An arginine, long and positively charged, sits on a helix at one edge of this site, with a histidine beside it. Beyond them runs a surface of glycines, alanines and exposed backbone, bordered by more charged side chains. The target is a BadM/Rrf2 family transcriptional regulator from Ectothiorhodospiraceae, possibly one domain of it, and the binder is a 65-residue minibinder.

Target sequence: MELTYYTDYALRVLLYAGAQGERRVPMREIARAYGISQDHLRKVVHRLARHGYLQTTQGRSGGLRLGCAPGAIRVGDVVRLMEDSLELIHCDRGPCPLCGHCSLKRALNGARDQFIQHLDGVTLEELLADPGTAQQLRRLSQDDPLPTSNG

Starting binder: GSRSERVRMILRMAKKYQKKYPNDPDVRYLIALVLKLRDEGDDESMFIPFRVLQNAVEDVERRAQ

Backbone model:
């Protein structure tokens, strides 16, 4: 099982923004820090903001920040949001009379539920509290790629 | 139908949270977002922001214990 780029980018944006506290972060800064296209990042940010994970502000002094405290952001919820479907089997309940009684489907759904249940116990706050993660996020935010923006 | 019942429950709970935590900035923001989506006629999109609101309330309550 592999999460999409969309989910990966969403979790990275949330980590970066969460590490900035009250500072609004320009989207360009995040795109540069992770080497992500601004078009892809815009789509991710739009979806996160629409659902309350980010607050965005337009304009010159605009940027983004978390829509709520990191302790309120559960990784499992973000995965559900960014993955269009977590169905492991495309069950057509109507046409197949055995679909509701399939032990393989029950086993796969059980495993998916355990995967998500584990992530429901993981908050953004816990991820940000990890010393290695905190160090890397601090390094990324301090390493503004460049004073070359003088031009 | 059941969609209308869920929307009504969401709105009732949001009013309850607003009364209980009127000055919490995260709760205020998330309530405003849920109501905005309702007004835009995007009822199905209310469910995820409402879950975020519930998590924010739960976090506030944990810190208050």

Every structure and outcome here is computed, with no affinity measurement behind it. The binder's second helix lies along target R50 to Q55 and the G67 to A69 loop, while its third faces H51, Y53, A72 and D77. Mutations are always in the binder, and each variant is built on and compared with the working design, the best so far.

For Y29Q, the computed result is weaker binding. The tyrosine hydrogen-bonds to the backbone of target L54 and rests against Q55 and G67. Glutamine can also hydrogen-bond, but the variant has no reliable pose, so the ring's reach and flat face probably matter.

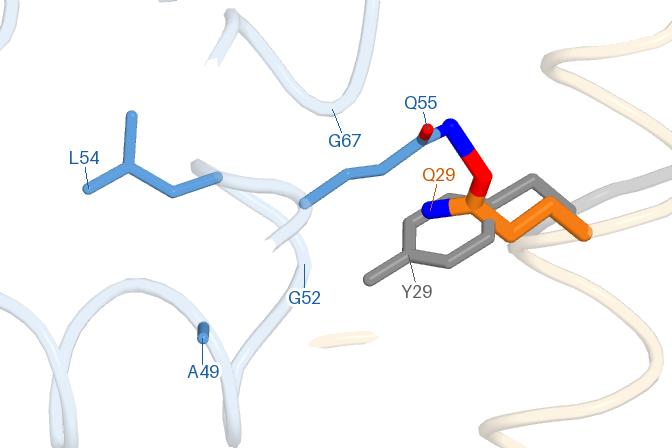
Y29Q near target L54, Q55 and G67, with the old side chain gray, the new one orange and target residues blue. Throughout, dashed lines are the polar contacts of just the one model drawn; the text follows the consensus of the predictions, so the two can differ.

The binder with D26E, A56V and E58D should bind less avidly than the working design. Originally D26 touches target C68 and hydrogen-bonds to the A69 backbone, A56 grazes C68 and A72, and E58 pairs with R74. Charges are preserved, yet placement becomes uncertain. Altered reach or added bulk could be responsible.

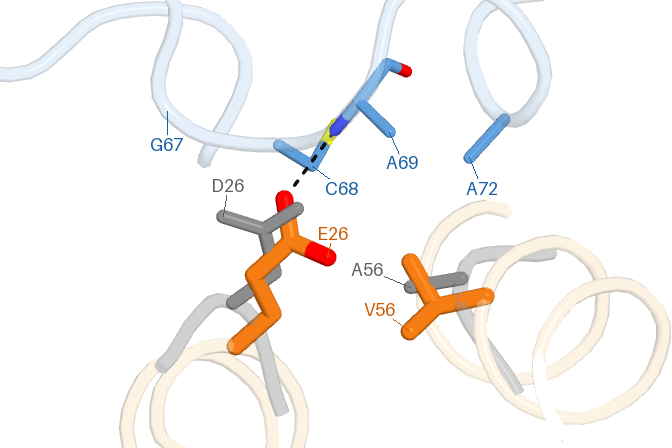
D26E and A56V beside target C68, A69 and A72.

There is reason to expect that D26W, I48S and R62Q together make binding much weaker. Tryptophan cannot accept the aspartate's backbone hydrogen bond, and serine gives up most of the hydrophobic surface that meets target H51 and L81. R62 only skims G71. With no dependable model of the complex, I cannot divide the blame.

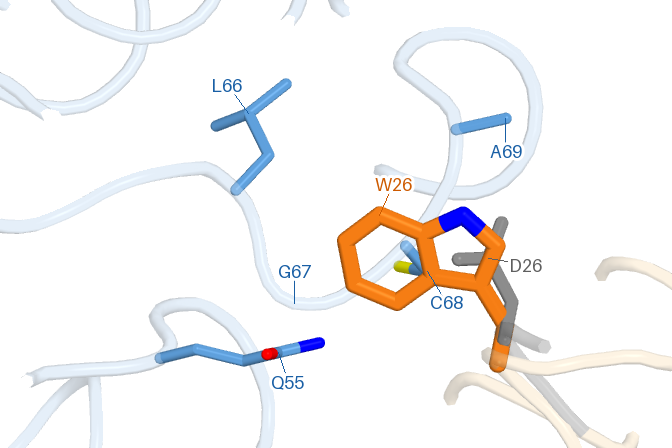
D26W, laid onto the earlier design's pose, near target G67, C68 and A69.

N55K is predicted to render the binder far less sticky. The asparagine lies against target A72 and hydrogen-bonds to D77. Lysine might seem a natural partner for that aspartate, but no clear pose emerges. It may be too long, or uncomfortable near target R74.

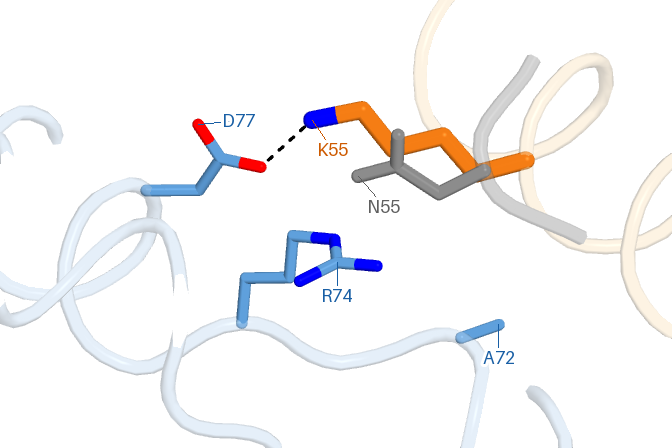
N55K with target A72, R74 and D77.

When introduced into this binder, L30K severely impairs modelled binding. Leucine covers target G52, where the lack of a side chain lets a hydrophobic group approach the backbone. The lysine variant cannot be placed with confidence, plausibly because its charge would be buried without a partner.

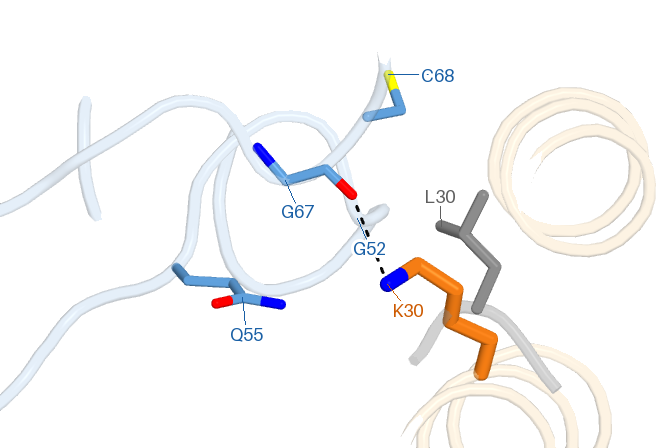
L30K near target G52, Q55 and C68.

The calculation for L37I, V52I and A56V gives weaker binding. L37 leans on target R50, V52 on Y53, and A56 lightly on C68 and A72. The new contacts are unresolved. All three positions stay hydrophobic, which suggests a problem of shape, though no single mutation is isolated.

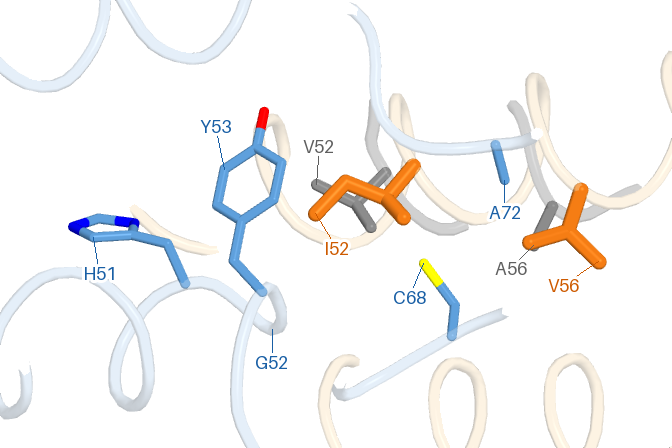
V52I and A56V among target Y53, C68 and A72.

With L37H, the binder should bind far more avidly. Histidine keeps leucine's contact with target R50 and adds a hydrogen bond to its backbone, while binder D42 loses its salt bridge to that arginine. A ring that both packs and hydrogen-bonds seems well suited to this polar edge. The variant becomes the working design.

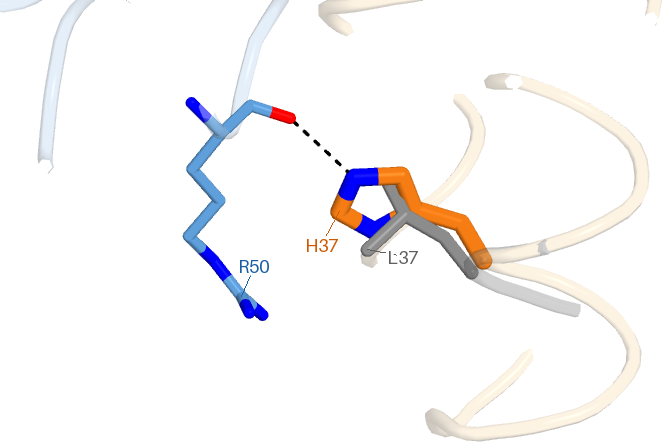
L37H against target R50.

We can expect L30A, P49H and D59L to make binding much weaker. Alanine shrinks the cover over target G52, and histidine replaces a compact proline against H51. Leucine removes a negative charge near target E125, at a position touching G71 and A72. Whatever relief that offers, the combination yields no trustworthy pose.

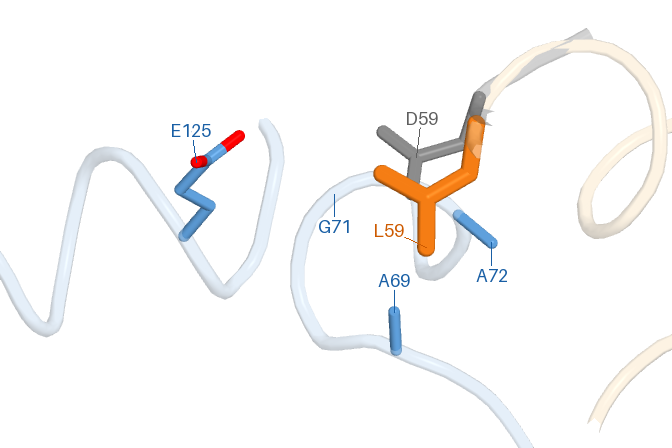
D59L, laid onto the earlier design's pose, near target G71, A72 and E125.

In the model, D26L, S45A and R63H leave the binder much less sticky. L26 still touches target C68 and A69 but loses the backbone hydrogen bond, and A45, like the serine, just brushes R50. H63 gains a hydrogen bond to target E125, as binder R62 trades its salt bridge there for a bond to the G71 backbone. Binder D42 regains target R50, and V52 meets C68. The lost bond at position 26 is a plausible cost, but remains unproven.

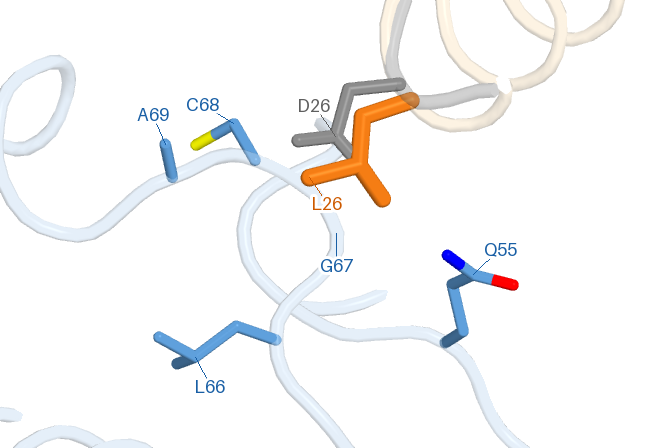
D26L beside target G67, C68 and A69.

Introducing L30I impairs predicted binding. Isoleucine still sits on target G52, and binder D42 and S45 even gain polar contacts with R50, so the contacts do not explain the loss. Branching nearer the backbone may fit the spot less well.

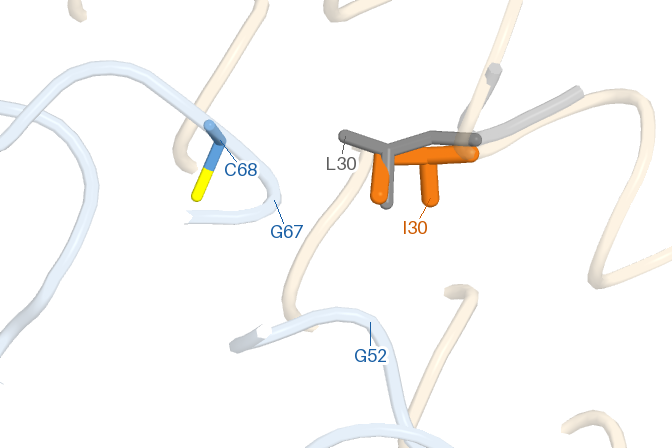
L30I with target G52, G67 and C68.

D59T is computed to give much weaker binding. Threonine removes the like charge near target E125 and hydrogen-bonds to the G71 backbone, and the bridge from binder D42 to R50 returns. However, the packing against target G71 and A72 disappears. I infer that covering this patch matters more than neutralizing the position.

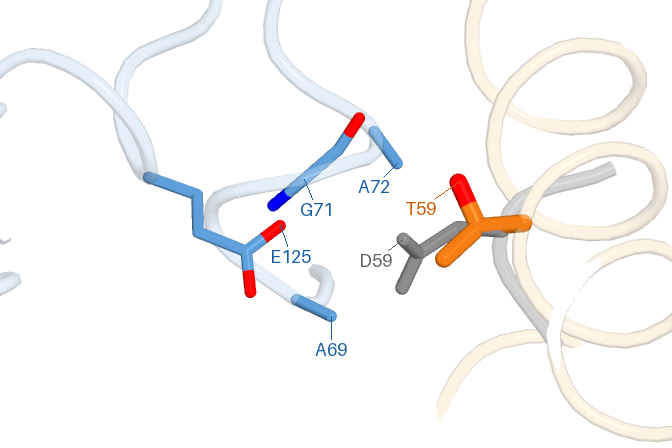
D59T near target G71, A72 and E125.

The N23D variant should bind about as avidly as the working design. Neither side chain makes a lasting target contact from this loop, which presumably explains the indifference. The mutation is not kept.

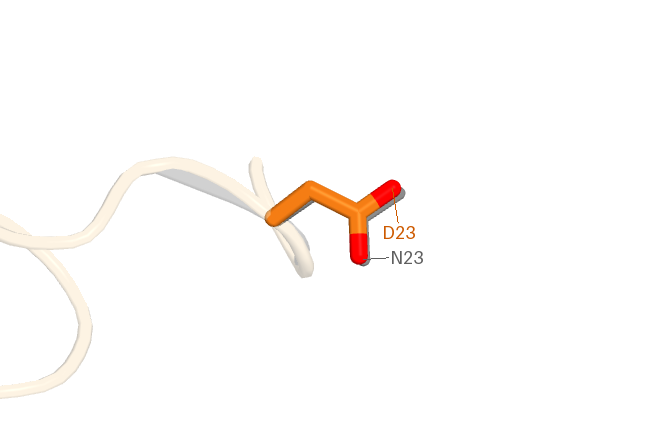
N23D, with no target residue close enough to be drawn.

There are grounds to expect that P49T, D59Y and R63K make binding stronger. T49 keeps the contact with target H51, and K63 loses the arginine's glancing touch on A69. Y59 spreads across A69, G71 and A72 and removes the negative charge near E125. Elsewhere, binder Y29 reaches target G52, and E40 pairs with R50, though K36 also comes near that positive charge. Binder N55 loses its packing on A72, and R62 its bridge to E125. An aromatic ring over small residues is an attractive explanation, but the gain belongs to all three mutations, which enter the working design together.

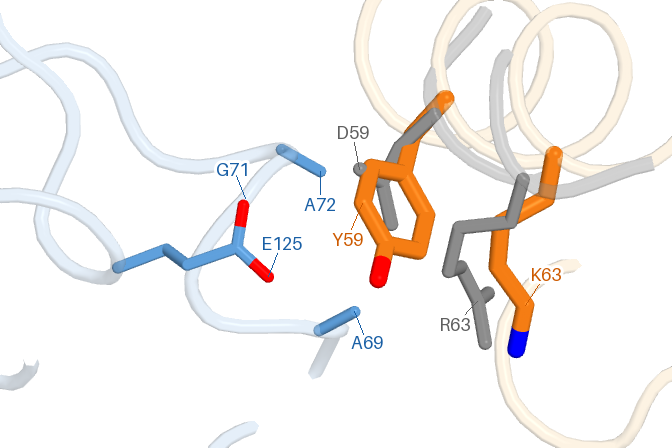
D59Y and R63K near target A69, G71, A72 and E125.

N55G makes the binder less sticky in the prediction. Glycine forfeits the hydrogen bond to target D77 and barely reaches A72. Binder D26 also loses a salt bridge to target R65, and S45 a hydrogen bond to H51. Taken with the lysine result, this suggests a need for a polar side chain of modest length, although glycine may also loosen the helix.

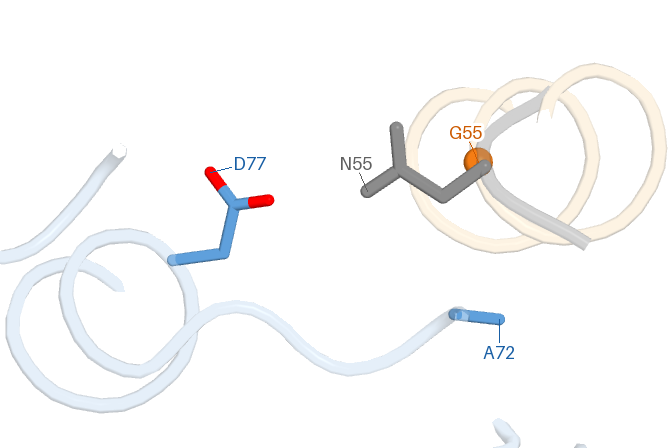
N55G with target A72 and D77.

Placed in this binder, L33I, E40D and V52K greatly impair computed binding. I33 leaves target H51 and only skims A49, R50 and G52, while the shorter D40 no longer reaches R50. K52 keeps target Y53 and adds a hydrogen bond to the A72 backbone, but brings charge into a formerly hydrophobic contact. Binder T49 loses H51, D26 loses R65, and K36 moves away from R50. The helices appear less well seated, with no one mutation demonstrably responsible.

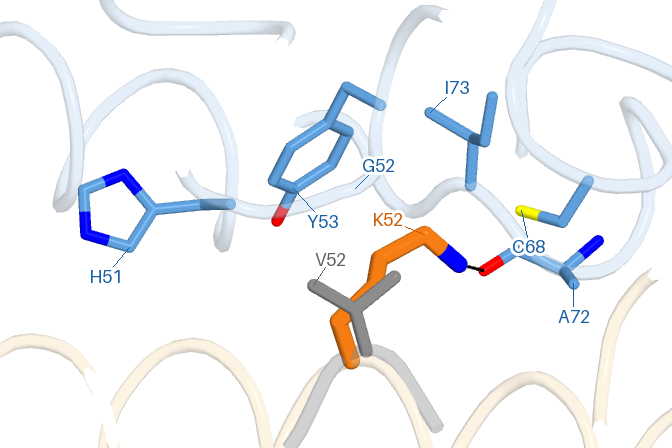
V52K among target H51, Y53 and A72.

For Y59W, computed binding is essentially unaltered. Tryptophan covers the same target A69, G71 and A72, suggesting that a broad ring matters more than the tyrosine hydroxyl. Tyrosine stays.

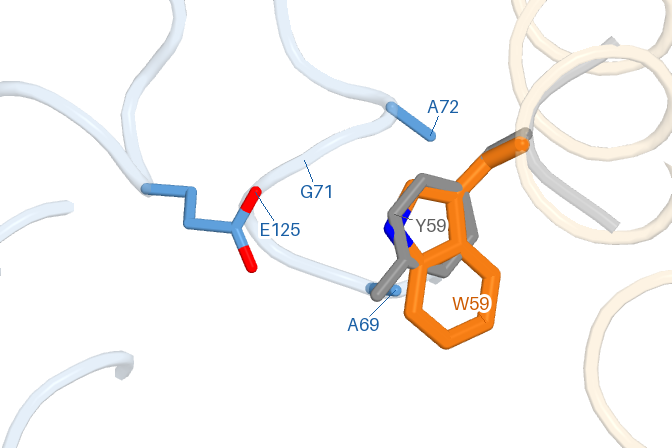
Y59W over target A69, G71 and A72.

The best design overall carries L37H, P49T, D59Y and R63K. It has a confidently modelled interface and is predicted to bind far better than the starting binder.

Final binder: GSRSERVRMILRMAKKYQKKYPNDPDVRYLIALVLKHRDEGDDESMFITFRVLQNAVEYVERKAQ

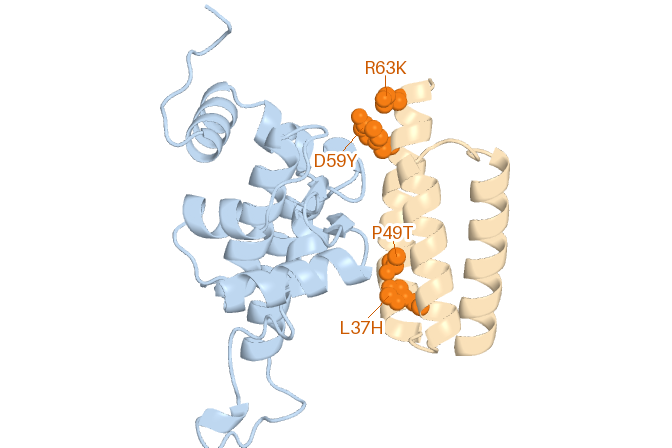
The whole final complex, with the target pale blue, the binder pale orange and the side chains that differ from the start as orange spheres.

For this target, the predictions favor close cover of small residues combined with hydrogen bonds to exposed backbone. The clearest preferences are binder H37 at target R50, Y29 at L54, L30 over G52 and N55 at D77. At position 59, tyrosine or tryptophan serves equally over the target's A69 to A72 loop, although the advantage over aspartate appears only in combination. Grouped mutations give more tentative support for keeping binder D26 at the target A69 backbone, E40 within reach of R50, and hydrophobic L33, I48 and V52 against H51, L81 and Y53.

The predictions argue against lysine at binder positions 30 and 55, glycine at 55, threonine at 59 and glutamine in place of the ring at 29. Even swapping leucine for isoleucine costs something at 30, and an extra salt bridge or hydrogen bond does not reliably compensate for a poorer fit.